The target was a YlxR domain-containing protein from Actinomycetes.

Target sequence: MHTSHGQPTRTCVGCRRTDSRSALLRVVAETDEAGVIRLSPDPRRCLPGRGAWLHPTGDCLEQALRRRAFGRALRVGAAPDPAAVTAYVEGLDQTTS

Starting nanobody (VHH), numbered sequentially along the chain: EVQLVESGGGVVQPGGSLRLSCAASGFTFSDSVMSWVRQAPGKGPEWVSWIGPAGILAFYADSVKGRFTISRDNSKNTLYLQMNSLRPEDTALYYCATDSGFSLSFKSSSQGTLVTVSS

The predicted pose of the binder on its target:
């Protein structure tokens, strides 16, 4: 638990640095119709279940995938498909909000 | 049914170049992360690169960074790997896959395309 004034903090699963919750993207695991476990970006923090936190940058996403951090953080048995989170982070670079 | 057909492999001298292609069908290509994975003789699979659905974010294994470029053409449902400055250690069977290649659960229904780098 960090004791900094007034701001909740979370640890990025990519770079392992702590930052304010507002600087991080919440990511959850969801299972699609075909039974595939997929990462879902949750920028509004409204999706149910266990979340992982990520700086929404290519570098932190790459580090999280290399170390298989999402499977561990979200407690899912298979490495989840990162396509939706990749697309979300790409969209920030395209300014497609 | 997902179908992935790799092509463009061959025999090349060290320092040479090749361009691999992967023709995809049976899924919405433009919604999917795509990747290249390689397997050298007698070795386990090694991810090489993957690219986001829009073709903007691309990631590379350290061993190929600066030499290989992944790209995609969503209008043709085709994934590419431009391989420059090839080395003998790049010799492998190359596959495309519909995930990042990290998951150990890559699903290829093809035989891949063989790249041989030798003097």
């Amino acid at each position: 638990m960090h004791t900094s004034h007034g701001q909740p903090t979370r640890t990025c699963v990519g770079c392992r640095r702590t930052d304010s919750r507002s600087a991080l993207l919440r990511v959850v695991a969801e299972t699609d119709e075909a039974g595939v476990i997929r990462l879902s970006p949750d920028p509004r923090r409204c999706l149910p279940g266990r979340g992982a936190w990520l700086h929404p940058t290519g570098d932190c996403l790459e580090q999280a995938l290399r170390r298989r951090a999402f499977g561990r953080a979200l407690r899912v048995g298979a490495a989840p498909d990162p396509a939706a989170v990749t697309a979300y982070v790409e969209g920030l670079d395209q300014t497609t909000s | 049914e997902v179908q992935l057909v790799e092509s463009g492999g061959g025999v090349v001298q060290p320092g040479g170049s090749l361009r691999l292609s992967c023709a995809a069908s049976g899924f919405t290509f433009s919604d999917s992360v795509m990747s290249w994975v390689r397997q050298a003789p007698g070795k386990g699979p090694e991810w090489v690169s993957w690219i986001g659905p829009a073709g903007i974010l691309a990631f590379y294994a350290d061993s190929v960074k600066g030499r290989f470029t992944i790209s995609r053409d969503n209008s043709k449902n085709t994934l590419y790997l431009q391989m420059n400055s090839l080395r003998p250690e790049d010799t492998a069977l190359y596959y495309c896959a519909t995930d990042s290649g990290f998951s150990l659960s890559f699903k290829s229904s093809s035989q891949g395309t063989l790249v041989t780098v030798s003097s």

All structures and outcomes below were computed predictions, and none was measured in the laboratory.

## Round 1

Following W50I+F59H+S103M, the target was predicted to be bound less well than by the starting design. Binder Trp50 had packed against target Leu65, whereas Ile50 met Pro82. His59 kept the contacts of Phe59 with target Leu61 and Glu62 and added Leu65, while position 103 made no stable contact in either form. Binder Asp62 lost its salt bridge to target Arg66. No single edit could be blamed, and none was kept.

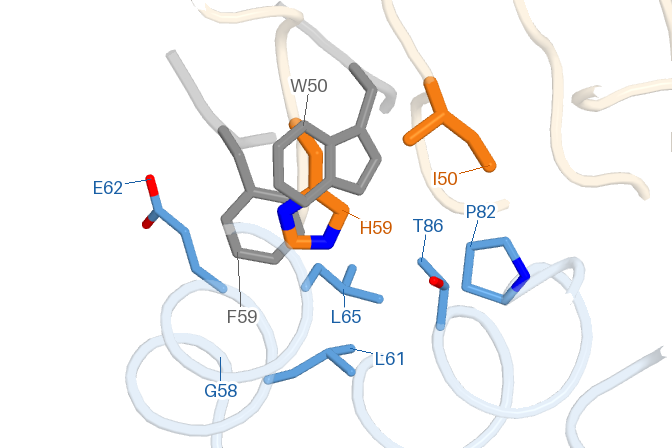
F59H and W50I near target Leu61, Glu62, Leu65 and Pro82, with old side chains gray, new ones orange and target residues blue. The close-ups each come from a single predicted structure, whose polar contacts are dashed; the text follows the consensus of the predictions, so the two can differ.

## Round 2

A54K+L57I+L104G appeared neutral for predicted binding and was not retained. Binder positions 54 and 57 kept their packing and their backbone hydrogen bonds to target Glu90, a type of bond that can survive side-chain replacement. Gly104 gave up the contact of Leu104 with target Arg68.

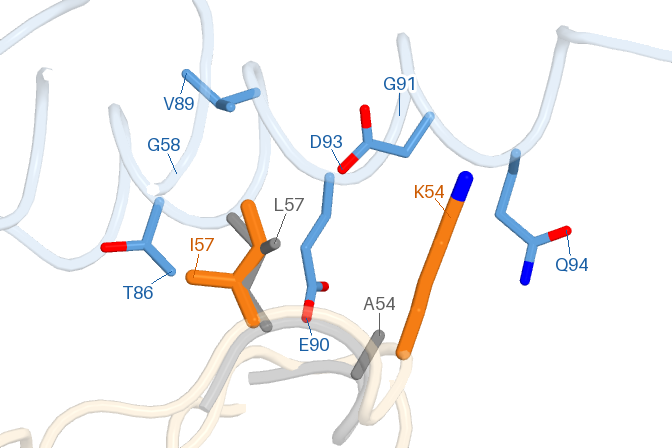
L57I and A54K near target Gly58, Val89 and Glu90.

## Round 3

The W50I+G55E+D99Y mutant looked like a step backward in the predictions, so the start remained the working design. Binder Trp50 had rested on target Leu65, while Gly55 and Asp99 had only grazed target Glu90 and Asp81, respectively. The variant could not be placed reliably, leaving no new contacts to explain the decline.

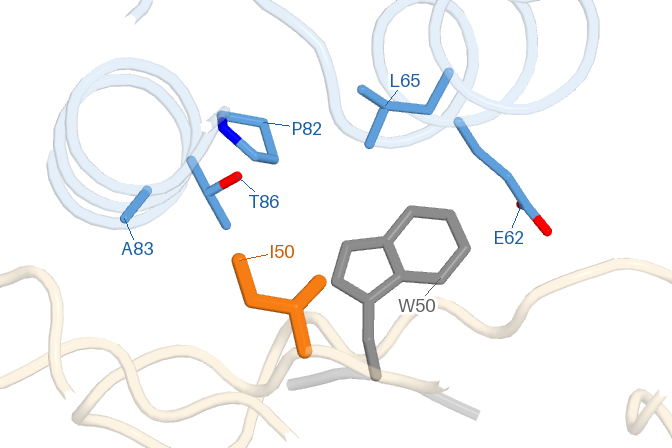
W50I near target Leu65, Pro82 and Thr86.

## Round 4

Under I56L, predicted affinity rose, and the variant became the working design. Like isoleucine, Leu56 lay against target Glu90 and Gln94 and formed a backbone hydrogen bond to Glu90. Binder Trp50 gained a hydrogen bond to target Thr86, suggesting that moving the side-chain branch let the binder settle better against this helix.

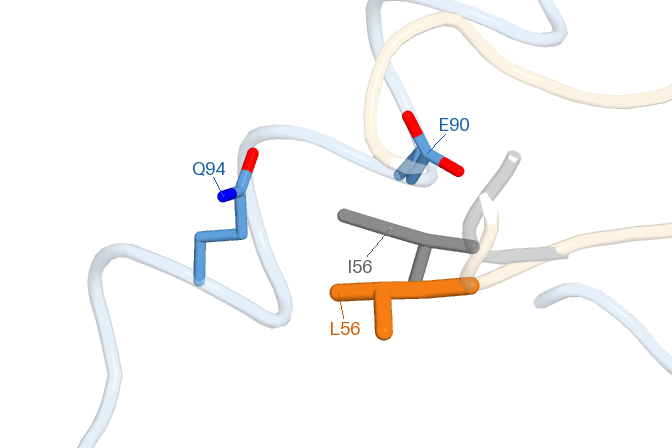
I56L beside target Glu90 and Gln94.

## Round 5

The F59K variant was predicted to bind far worse than the working design. Binder Phe59 had covered target Leu61 and Glu62, and with lysine no dependable binding mode emerged. Although Glu62 offered an opposite charge, the nonpolar ring probably mattered more.

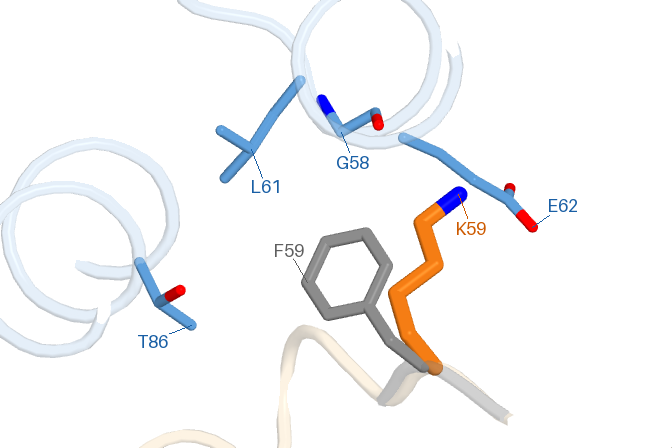
F59K laid onto the earlier pose, near target Leu61 and Glu62.

## Round 6

The expected effect of S100T on affinity was strongly beneficial, and the edit was carried forward. Binder Ser100 had hydrogen-bonded to target Asp81 and touched Pro82. Threonine preserved the bond and spread its packing across Asp81, Pro82 and Ala83, its extra methyl group plausibly filling space against the target. Binder Ala54 also gained contact with target Gln94.

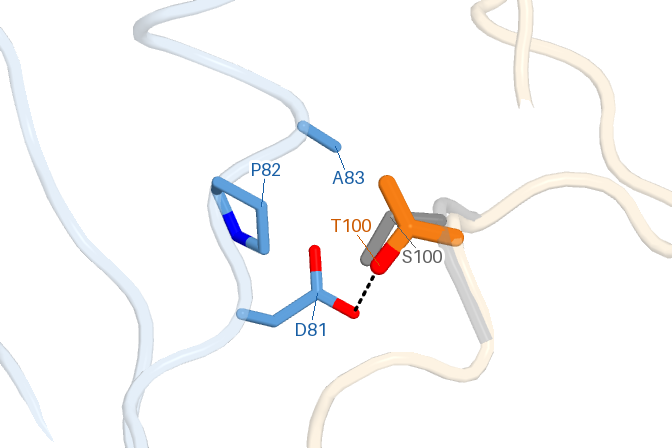
S100T beside target Asp81, Pro82 and Ala83.

## Round 7

Following V33L+F59Y+D99T, modelled binding was far weaker than that of the working design. Binder position 33 traded target Thr86 for Pro82, and Tyr59 kept target Glu62 but lost Leu61 and Leu65. Thr99 relieved a close approach of like charges at target Asp81 but forfeited a salt bridge to Arg38. Binder Trp50 also lost its hydrogen bond to target Thr86. The contributions could not be separated.

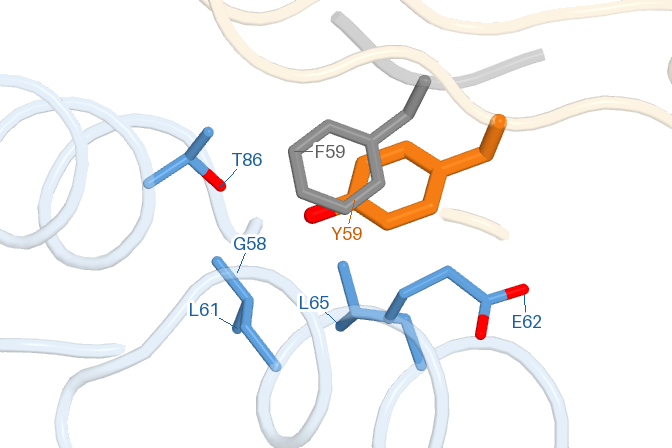
F59Y near target Leu61, Glu62 and Leu65.

## Round 8

G52S+T100S+F102D appeared to hurt predicted binding severely, and the variant had no reliable placement. Binder Gly52 had lain at the edge of target Thr86 and Glu90, Thr100 against target Asp81 to Ala83, and Phe102 against target Leu65, Ala79 and Pro82. Reversing the favorable threonine edit and bringing a charge to a nonpolar patch may both have contributed.

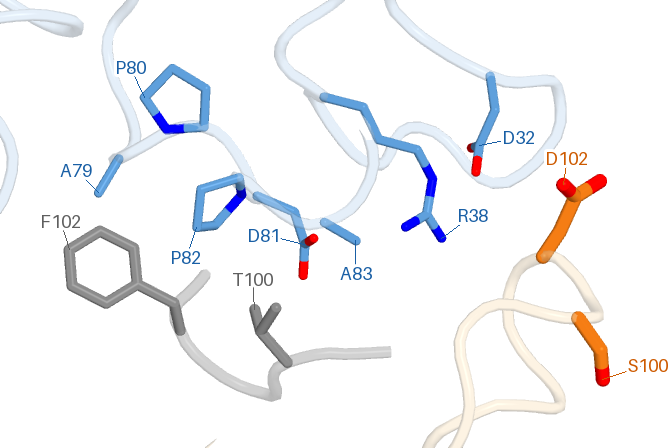
F102D and T100S laid onto the earlier pose, near target Ala79, Asp81 and Pro82.

## Round 9

The K107R mutant looked about equal to the working design in predicted binding and was not kept. Neither basic side chain contacted the target consistently.

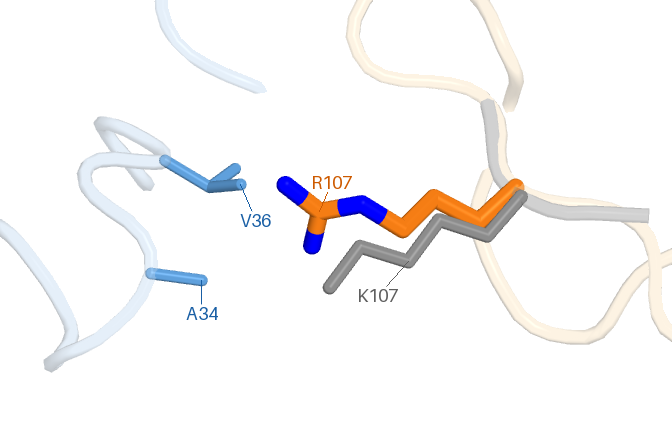
K107R with target Ala34 and Val36.

## Round 10

Under L57I alone, computed affinity fell. Ile57 retained target Val89 and Glu90, including the backbone hydrogen bond, but exchanged Gly58 for Thr86. Branching nearer the backbone may have fitted less well, although the same edit had been tolerated in round 2, where it had companions and the Gly58 contact survived.

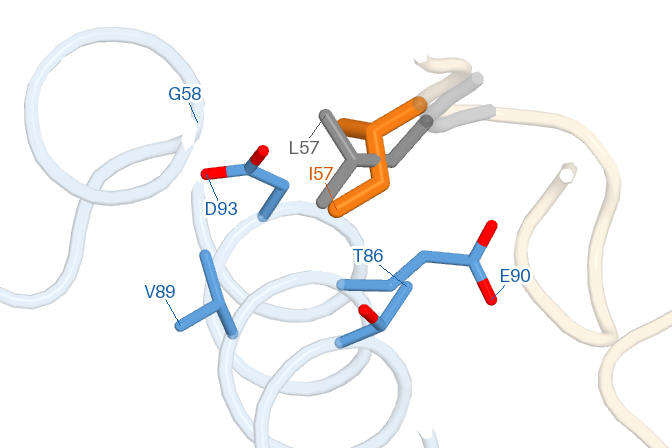
L57I among target Gly58, Thr86, Val89 and Glu90.

## Round 11

The V33Y variant was expected to bind far worse. Binder Val33 had sat against target Ala83 and Thr86, whereas tyrosine met Pro82 and Ala83 in a shifted pose. Binder Trp50 lost its packing on target Pro82 and its bond to Thr86, and binder Pro53 left target Ala87. The ring was probably too bulky for this site.

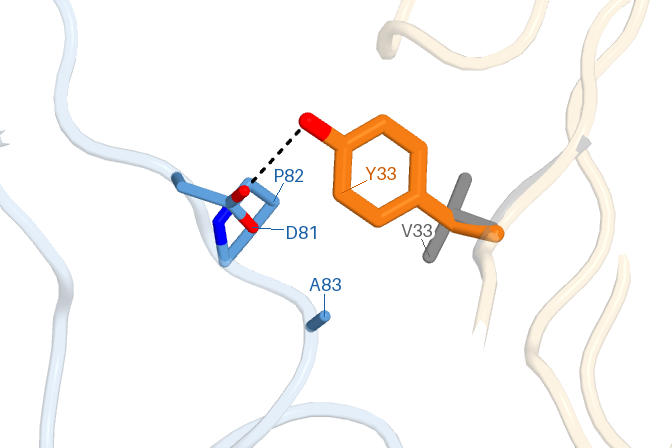
V33Y near target Asp81, Pro82 and Ala83, with the old binder laid onto the new pose.

## Round 12

The predicted effect of L57H on affinity was strongly detrimental. His57 kept target Val89 and Glu90 and gained a hydrogen bond to Asp93, but lost Gly58, while binder Trp50 lost packing against target Thr86. The new polar bond apparently did not compensate for the fit of leucine.

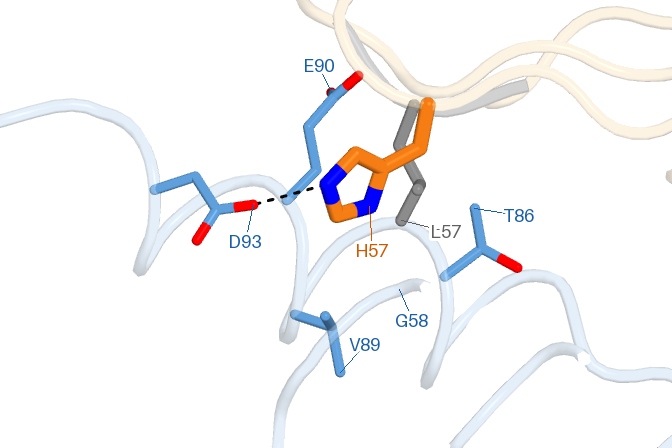
L57H near target Gly58, Val89, Glu90 and Asp93.

## Round 13

Following W50S+P53I+F102L, the target was predicted to be bound better, and all three edits entered the working design. The pose shifted. Binder Trp50 had contacted target Leu65, Pro82 and Thr86; the much smaller Ser50 kept Pro82 and hydrogen-bonded to target Asp81. Position 53 moved from target Ala87 to Glu90, forming a backbone hydrogen bond as binder Ala54 and Gly55 lost theirs. Leu102 retained none of the nonpolar contacts of Phe102.

Elsewhere, binder Ser35 bonded to target Asp81, and binder Val33 and Pro45 reached target Ala87 and Gly35, respectively. The gain seemed to reflect this rearrangement, which this round could not assign to one edit.

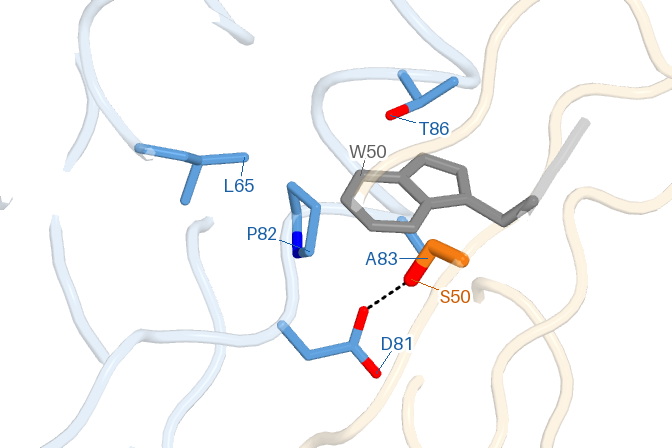
W50S near target Leu65, Asp81, Pro82 and Thr86.

## Round 14

The reversion S50W appeared to weaken predicted binding greatly. Tryptophan regained target Leu65, and the pose shifted, with binder residues 54 to 56 making backbone hydrogen bonds to target Glu90. However, the bonds from binder Ser50 and Ser35 to target Asp81 disappeared, as did the new Val33 and Pro45 contacts. With Ile53 and Leu102 present, serine thus seemed important for holding the rearranged interface.

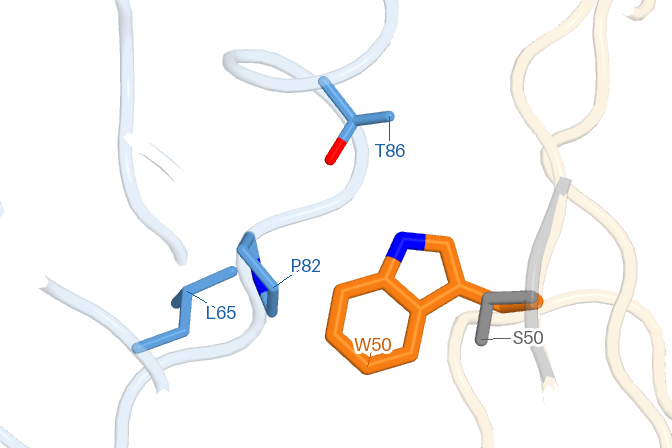
S50W near target Leu65, Pro82 and Thr86, with the old binder laid onto the new pose.

## Round 15

The F106V mutant looked essentially unchanged in predicted binding and was not adopted. Binder Phe106 had touched target Ala34, and valine made no lasting contact, so this interaction appeared dispensable.

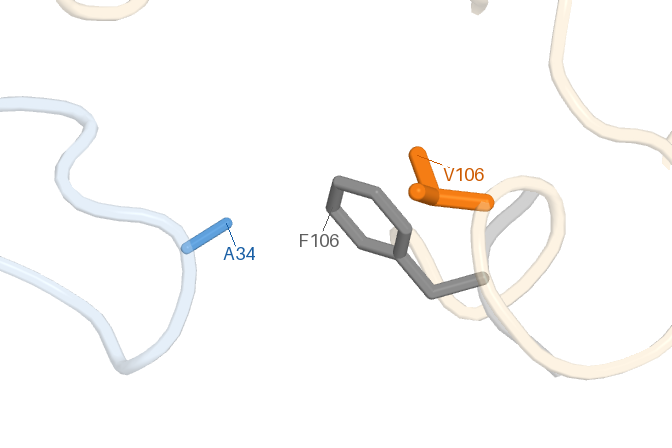
F106V near target Ala34.

## Round 16

Under F59Q, modelled affinity dropped sharply. Binder Phe59 had nestled among target Leu61, Glu62, Leu65, Pro82 and Thr86. Glutamine hydrogen-bonded to Thr86 but lost Leu61 and Glu62, and binder Trp47 parted from target Leu65. A flexible amide was apparently a poor substitute for the ring on this largely nonpolar surface.

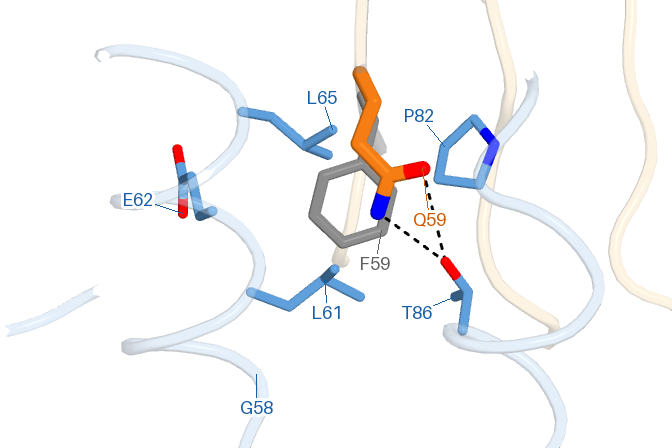
F59Q among target Leu61, Glu62, Leu65, Pro82 and Thr86.

## Round 17

The F59Y variant was predicted to bind far worse than the working design. The binder adopted a different pose, in which Tyr59 touched target Cys46 and none of the partners of Phe59. The original site probably could not accommodate the added hydroxyl.

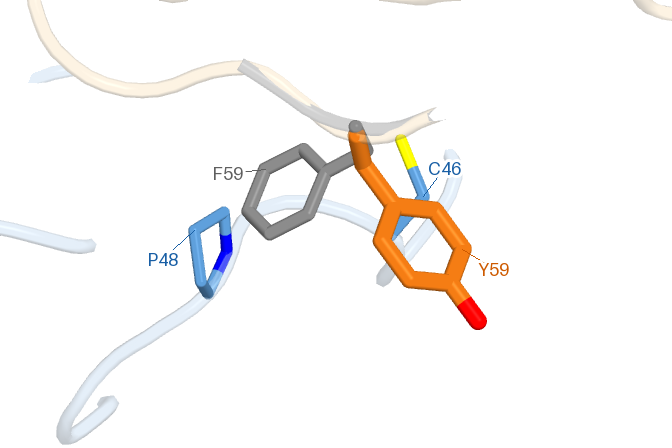
F59Y near target Cys46 and Pro48, with the old binder laid onto the new pose.

## Final design and target preferences

The best design was that of round 13, carrying W50S+P53I+I56L+S100T+F102L. It ranked far above the start in predicted binding, with a confidently modelled interface.

Final sequence: EVQLVESGGGVVQPGGSLRLSCAASGFTFSDSVMSWVRQAPGKGPEWVSSIGIAGLLAFYADSVKGRFTISRDNSKNTLYLQMNSLRPEDTALYYCATDTGLSLSFKSSSQGTLVTVSS

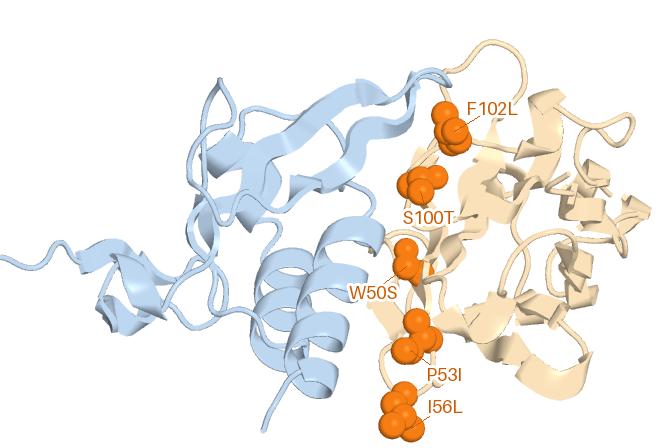
The final complex, with the target pale blue, the binder pale orange and side chains that differ from the start as orange spheres.

The predictions favored nonpolar packing bordered by hydrogen bonds. Binder Phe59 and Trp47 covered the surface around target Leu65 and Pro82, binder Leu57 met target Gly58 and Glu90, and the compact Val33 fitted against target Ala83, Thr86 and Ala87. Small hydroxyl side chains at binder positions 35 and 50 engaged target Asp81. Backbone hydrogen bonds joined binder Ile53 to target Glu90, and binder Asp99 and Thr100 to target Arg38. Binder Asp62 and Lys65 formed salt bridges with target Arg68 and Glu62, respectively. Leu56 and especially Thr100 were favored as single edits, although both were assessed before the pose shifted.

The predictions disfavored every variant that replaced binder Phe59 or enlarged Val33, as well as isoleucine or histidine alone at position 57 and tryptophan at position 50 in the final design. New hydrogen bonds at positions 57 and 59 did not repay lost packing, whereas the edits at positions 106 and 107 made little predicted difference.